Target, a polymerase nucleotidyl transferase domain-containing protein from Desulfarculus sp. (possibly a single domain of it): MSPQAVNSARAAQELAHRIAPVLRRFGVVRAGLFGSVARGEAGPASDVDLLVEYQPGRRLRLRDLVALHDEVERVAGRKAQVIEYRLLRERIRERVLAEQVPVL

Starting nanobody, numbered sequentially along the chain rather than by an antibody scheme: EVQLVESGGGLVQTGGSLRLSCTASGSISNLIAMGWYRQVPGTQYELVAGILRNGSTAYEDSVKGRFTISRDNAKNTLYLQMNSLKPEDTGMYYCAGYLSRYLPSSWGQGTQVTVSS

Backbone model:
Amino acid sequence: MSPQAVNSARAAQELAHRIAPVLRRFGVVRAGLFGSVARGEAGPASDVDLLVEYQPGRRLRLRDLVALHDEVERVAGRKAQVIEYRLLRERIRERVLAEQVPVL
Amino acid sequence: EVQLVESGGGLVQTGGSLRLSCTASGSISNLIAMGWYRQVPGTQYELVAGILRNGSTAYEDSVKGRFTISRDNAKNTLYLQMNSLKPEDTGMYYCAGYLSRYLPSSWGQGTQVTVSS
Repeated sequence: MSPQAVNSARAAQELAHRIAPVLRRFGVVRAGLFGSVARGEAGPASDVDLLVEYQPGRRLRLRDLVALHDEVERVAGRKAQVIEYRLLRERIRERVLAEQVPVL
Repeated sequence: EVQLVESGGGLVQTGGSLRLSCTASGSISNLIAMGWYRQVPGTQYELVAGILRNGSTAYEDSVKGRFTISRDNAKNTLYLQMNSLKPEDTGMYYCAGYLSRYLPSSWGQGTQVTVSS
């Protein structure tokens, strides 16, 4: 295992730990990092790609969606994109689920 | 400030489709979030679908997989594609825009969607 691979795994885990409390506050019950951060390929400008599942029956408001994304970006220190697990395209679902780094 | 006008509602059979449109009086690219709410008379408004400026979306559980929210900034229009409609989707649908976390959301007048059994 290369030193770069070890450092990338630590970075993703540290990011997951920072994000998890934010997600719990907003009613997320399952989450995972995917994309370049999860694969250990992220650079300083890479987006944080996040899968989420909201608590069933939770009513969301536009203000809450904005607050969630603002807080994720603040704790991550960079742009974030949030996608629900249900909305993953079929063609990439297996790969994305296999590579994800659990957050919740 | 931003005036929103909905259209595209109507009467449709179960299993049918409708596409709602929401046209803004100003540029929607400055809105940090937009969404579609619905209400059955006598109930609370509920967020059906929301979209952030960065493209992130969220959907109410009952509409996931059937409804798709999208924006066209060039046309200052928000869309809701509604497929596989059910009678429980019947209600008044409102477009809402959120310019700033410090200001109330702007709302349209609504467009009626009625899904017959």

The site on the target combines helical residues (L62, R63, L65, V66, H69, D70, R86 and L87), strand residues (Y54, A80, Q81, V82 and E84) and a loop from P56 to R61. All structures and binding effects described here come from prediction, not from laboratory measurement. Each design adds mutations to the current lead, the best nanobody so far, and is compared with it. The first lead is the starting sequence, which the model cannot place reliably on the target.

I32V+A96Y ranks worse than the start. It shortens a side chain in CDR1 and puts an aromatic ring at the base of CDR3. Neither version settles into a dependable binding mode, so contacts cannot explain the result.

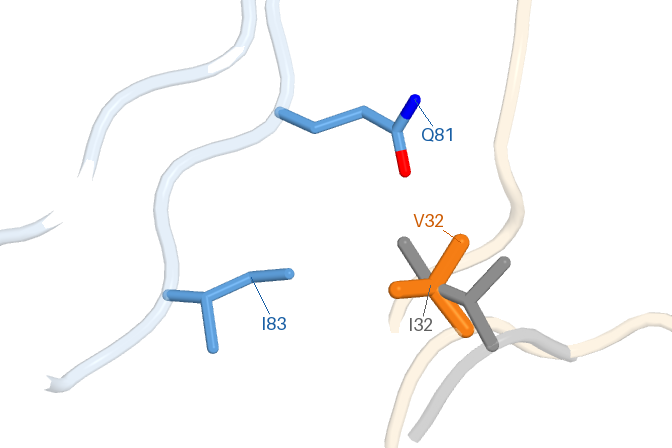
I32V near target Q81 and I83, with the old binder laid onto the new pose; in close-ups the old side chain is gray, the new one orange and target residues blue. Only one of the repeated predictions is pictured each time, with dashes for its possible hydrogen bonds; a bond that most other predictions lack is treated as absent in the text.

A58K, in CDR2, also ranks worse. A long, positively charged side chain replaces a methyl group, but the nanobody's placement remains uncertain. The starting sequence stays the lead.

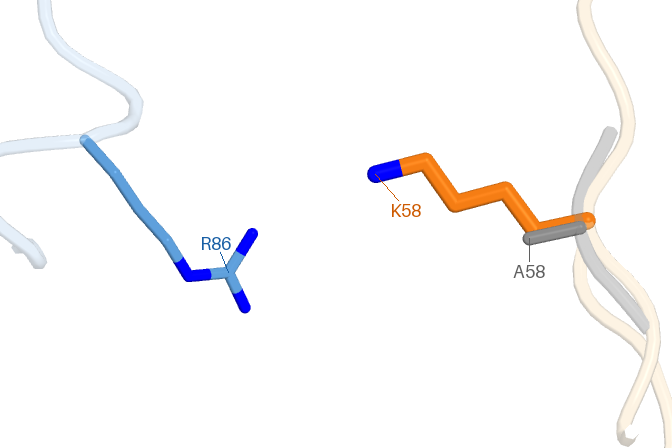
A58K near target R86, with the old binder laid onto the new pose.

With L103D in CDR3, predicted affinity increases. The nanobody now has a pose with identifiable contacts, in which D103 just grazes target R63. An acid is a plausible neighbor for arginine, though so faint a contact does not fully explain the gain. This design becomes the current lead.

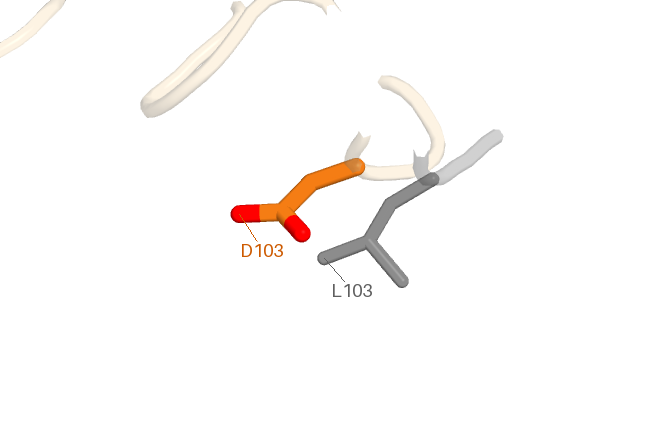
L103D, with no target residue close enough to be drawn.

A58K+P104S ranks better, and both mutations are carried forward. The binder's A58 touches only target L65, whereas K58 lies against target Y54, L60 and L65. Lysine's long hydrocarbon stem can serve as a packing surface despite its charged tip. Position 104 has no stable contact as either proline or serine, and its share of the gain is unknown. A58K alone ranked worse on the starting sequence, so a mutation's value may depend on the residues around it.

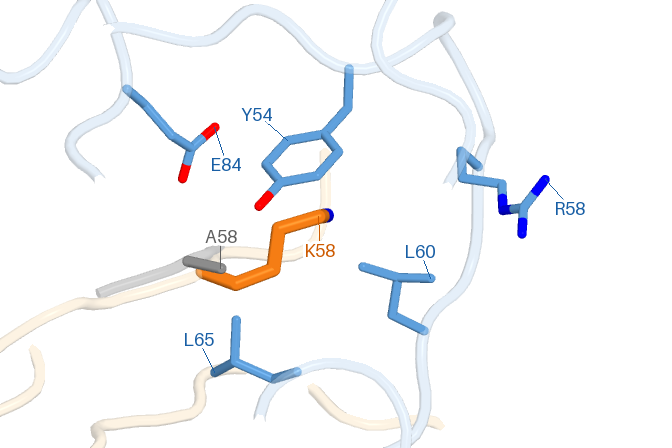
A58K with target Y54, R58, L60, L65 and E84.

The modelled interaction gets much weaker with S56W+T57L+Y59P, all in CDR2. The binder's S56 hydrogen-bonds to the backbone of target V82, and W56 trades that bond for packing on H69 and V82. L57 is as marginal as the threonine it replaces. P59 still rests on target L87, but its backbone bond moves from E84 to R86, and proline has no amide hydrogen to donate.

Elsewhere, the binder's Y98 gains packing on target V66. However, its E46 loses a salt bridge to target R59, and its N54 and D61 lose hydrogen bonds to the backbone of target A80 and G57. The added bulk and rigidity probably disturb this polar network, and the design is dropped.

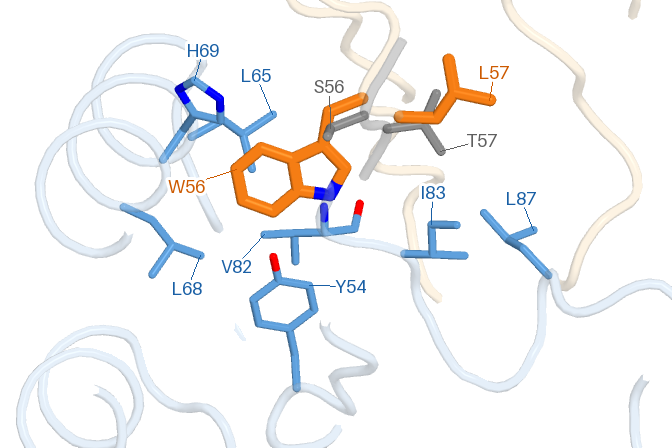
S56W and T57L with target Y54, L65, L68, H69, V82, I83 and L87.

M34W+Y59A lowers predicted affinity. Tryptophan at CDR1 position 34 only brushes target L62, as methionine does. A59 makes backbone bonds to target E84 and R86 but gives up the tyrosine's packing on L87. The binder's D61 gains a salt bridge to R86, while in CDR3, Y98 loses its hydrogen bond to target R63 and R101 loses its salt bridge to target D70. Either mutation could be responsible, and neither is kept.

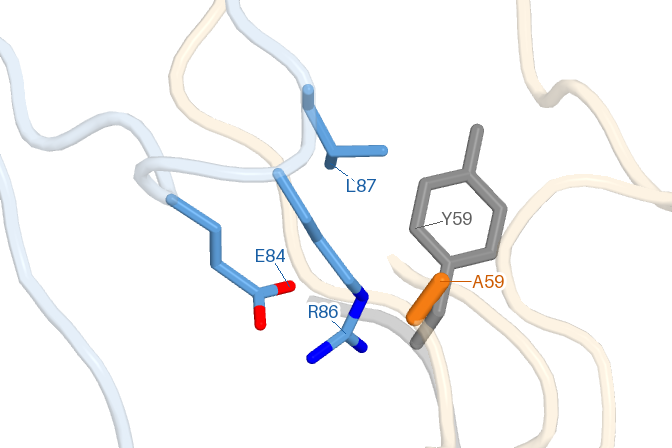
Y59A with target E84, R86 and L87.

For S56D+T57V, predicted affinity is higher. The binder's D56 preserves the hydrogen bond to the backbone of target V82 and adds packing on Q81 and V82, while V57 remains at the fringe of E84 and L87. Framework L47 gains contact with target L65, although the binder's K58 slips off L60 and its Y59 loses the backbone bond to E84. A compact polar residue that both bonds and packs seems to suit this strand, but the two mutations are not tested separately. Both join the lead.

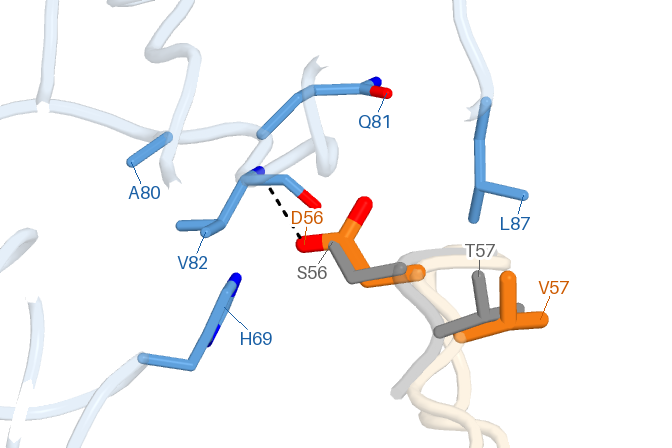
S56D and T57V with target H69, A80, Q81, V82 and L87.

D56W+V57W ranks far worse and is discarded. W56 packs against target L68, H69 and V82 but forfeits the backbone hydrogen bond, and W57 hardly reaches L87. Once again the binder's E46 loses target R59 and its N54 loses target A80. The same losses in both designs containing W56 suggest that a large ring here pushes CDR2 out of position.

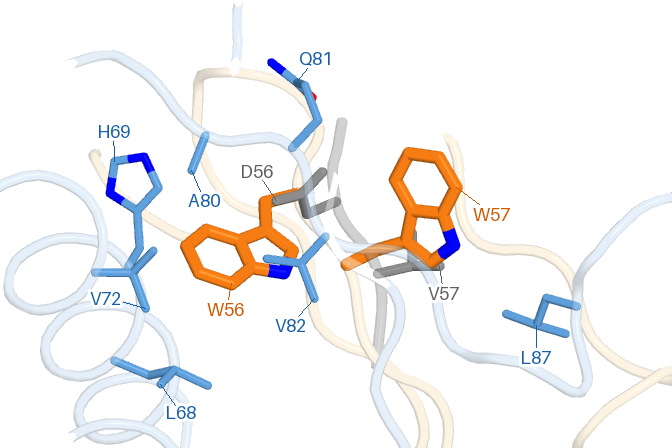
D56W and V57W with target L68, H69, V72, A80, Q81, V82 and L87.

Predicted affinity drops sharply with L52F+A96S. In the lead, L52 of CDR2 nestles against target L65, V66 and H69, and the binder's A96 lightly touches L62. The variant has no reliable pose. Phenylalanine may be too large for the leucine's place on the helix, or serine may unsettle the base of CDR3. The lead is unchanged.

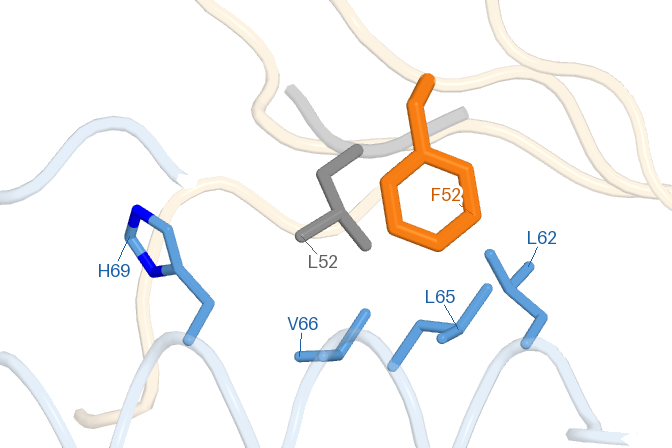
L52F with target L62, L65, V66 and H69.

A33F+N54Y+K58N ranks far worse as well. It replaces three interface residues at once: A33 packs on target L62, N54 hydrogen-bonds to H69 and the backbone of A80, and K58 lies on target Y54 and L65. The model can no longer place the nanobody with confidence. Crowding by two new rings and the loss of the lysine's reach are both plausible causes, and all three mutations are dropped.

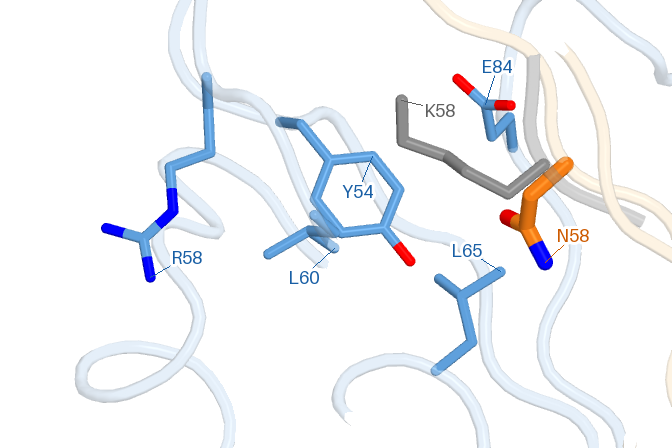
K58N with target Y54, R58, L60, L65 and E84, with the variant laid onto the earlier design's pose.

S100K+S105D strengthens the modelled interaction and becomes the current lead. Neither CDR3 serine holds a steady contact. K100 now forms a salt bridge with target D70, while the bridge from the binder's R101 to D70 disappears, and D105 skims target L62. The binder's Y98 loses its hydrogen bond to R63 but gains packing on V66, D103 adds a backbone bond to R63, and Y59 recovers its bond to E84. The benefit may come from this wider adjustment as much as from the new charge pair.

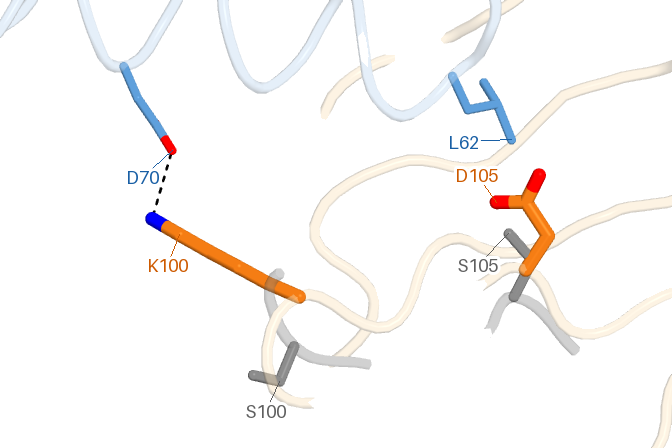
S100K and S105D with target L62 and D70.

With N30I+I32N+L99D, the design ranks better, and all three mutations are retained. Positions 30 and 99 have no lasting target contact before or after, and N32 packs on target V66 as isoleucine does. The visible gain lies elsewhere, in a new salt bridge from the binder's D105 to target R63. The effect is probably indirect, perhaps through loop shape or overall charge.

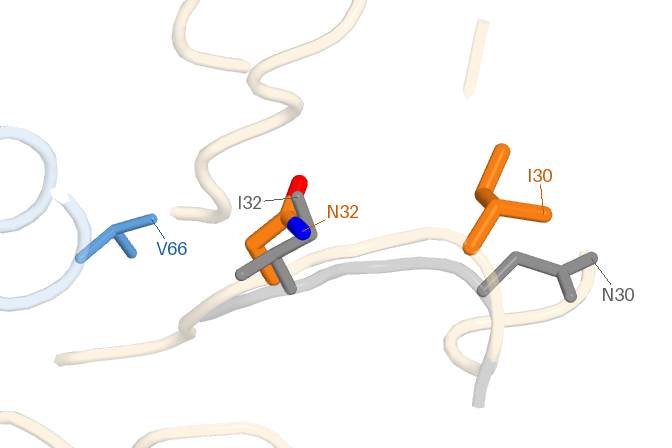
I32N and N30I with target V66.

Predicted affinity decreases with K58R+K100I, so the lead keeps both lysines. The binder's R58 packs on target L60 and L65 instead of Y54 and L65, and like lysine it sits near the positive charge of target R86. I100 only grazes V66 and D70 and cannot form a salt bridge. Losing that charge pair is a likely cost, though the arginine may contribute.

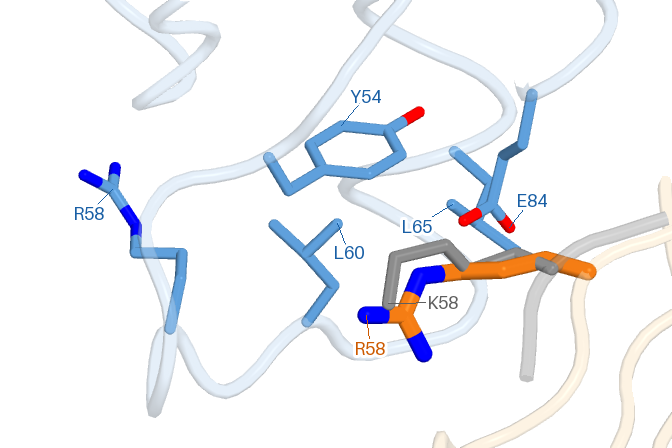
K58R with target Y54, R58, L60, L65 and E84.

V57I leaves predicted affinity about the same. Isoleucine packs on target L87, where valine makes only glancing contact with E84 and L87. Closer contact at this edge evidently brings no clear reward, and valine stays.

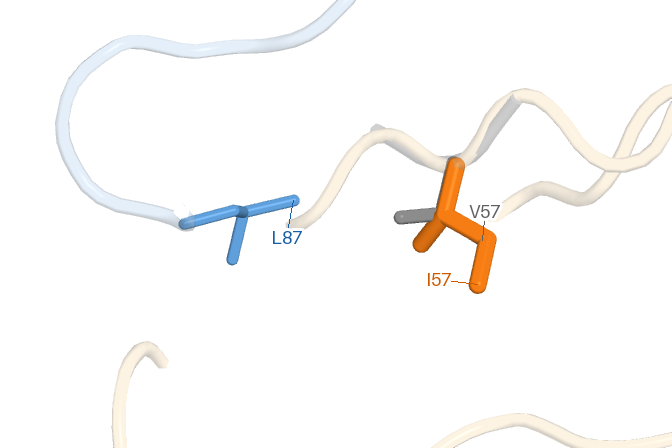
V57I with target L87.

The modelled interaction gets weaker with N32K+D105W. K32 keeps the packing on target V66 and adds a hydrogen bond to H69 and a salt bridge to D70. W105, however, exchanges the salt bridge to R63 for packing on L62 and R63. The binder's Y98 loses contact with those same two residues, and its Y59 loses the backbone bond to E84. The tryptophan may be displacing Y98 and masking any benefit from K32. The pair is not kept.

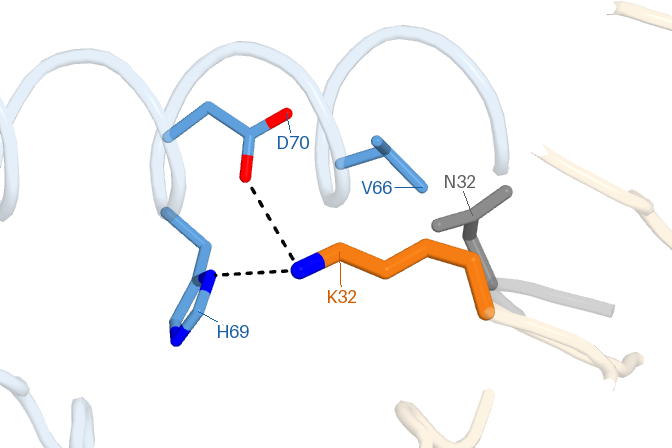
N32K with target V66, H69 and D70.

Y59G+D105I ranks worse and is set aside. G59 keeps the backbone bonds to target E84 and R86 but has no side chain to cover L87. I105 loses the salt bridge to R63 and merely brushes L62. The framework also loses packing, from L47 to target L60 and from K64 to target R86. The result echoes the earlier designs that removed either the tyrosine or the aspartate.

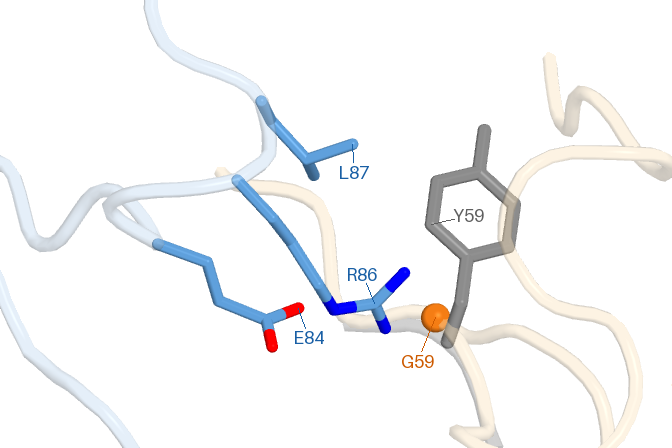
Y59G with target E84, R86 and L87.

The best design overall carries N30I+I32N+S56D+T57V+A58K+L99D+S100K+L103D+P104S+S105D. It ranks far better than the start, and its interface is predicted with confidence.

Final nanobody: EVQLVESGGGLVQTGGSLRLSCTASGSISILNAMGWYRQVPGTQYELVAGILRNGDVKYEDSVKGRFTISRDNAKNTLYLQMNSLKPEDTGMYYCAGYDKRYDSDSWGQGTQVTVSS

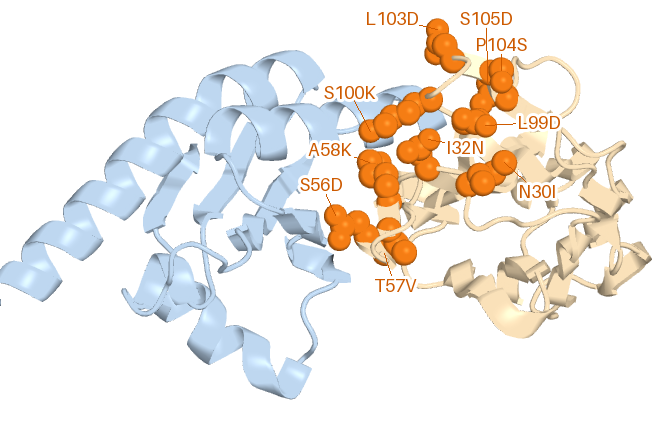
The whole final complex, with the target pale blue, the binder pale orange and the side chains that differ from the start as orange spheres.

The predictions favor a binder that covers the target's hydrophobic L62, L65 and V66 with closely fitting side chains. Here these are the binder's A33, L47, L52 and Y98, helped by N32 and by Y37, which also hydrogen-bonds to the backbone of L62. Along the target's strand, they favor compact polar residues at binder positions 54 and 56 that bond to the backbone of A80 and V82. Binder position 58 appears to suit a long lysine lying on target Y54 and L65, and position 59 a tyrosine that covers L87 while its backbone bonds to E84 and R86. Position 57 accepts valine or isoleucine about equally.

Around this core, the favored charges complement the target: acids at binder positions 103 and 105 for R63, an acid at 61 for R86, and lysine at 100 for D70. The changes to avoid are large aromatic rings at 33, 52, 54 or 56, loss of the tyrosine at 59, and hydrophobic replacements for the charges at 100 and 105. Each of these was tried alongside other mutations, so the evidence is strongest where the pattern repeats, at positions 56, 59 and 105.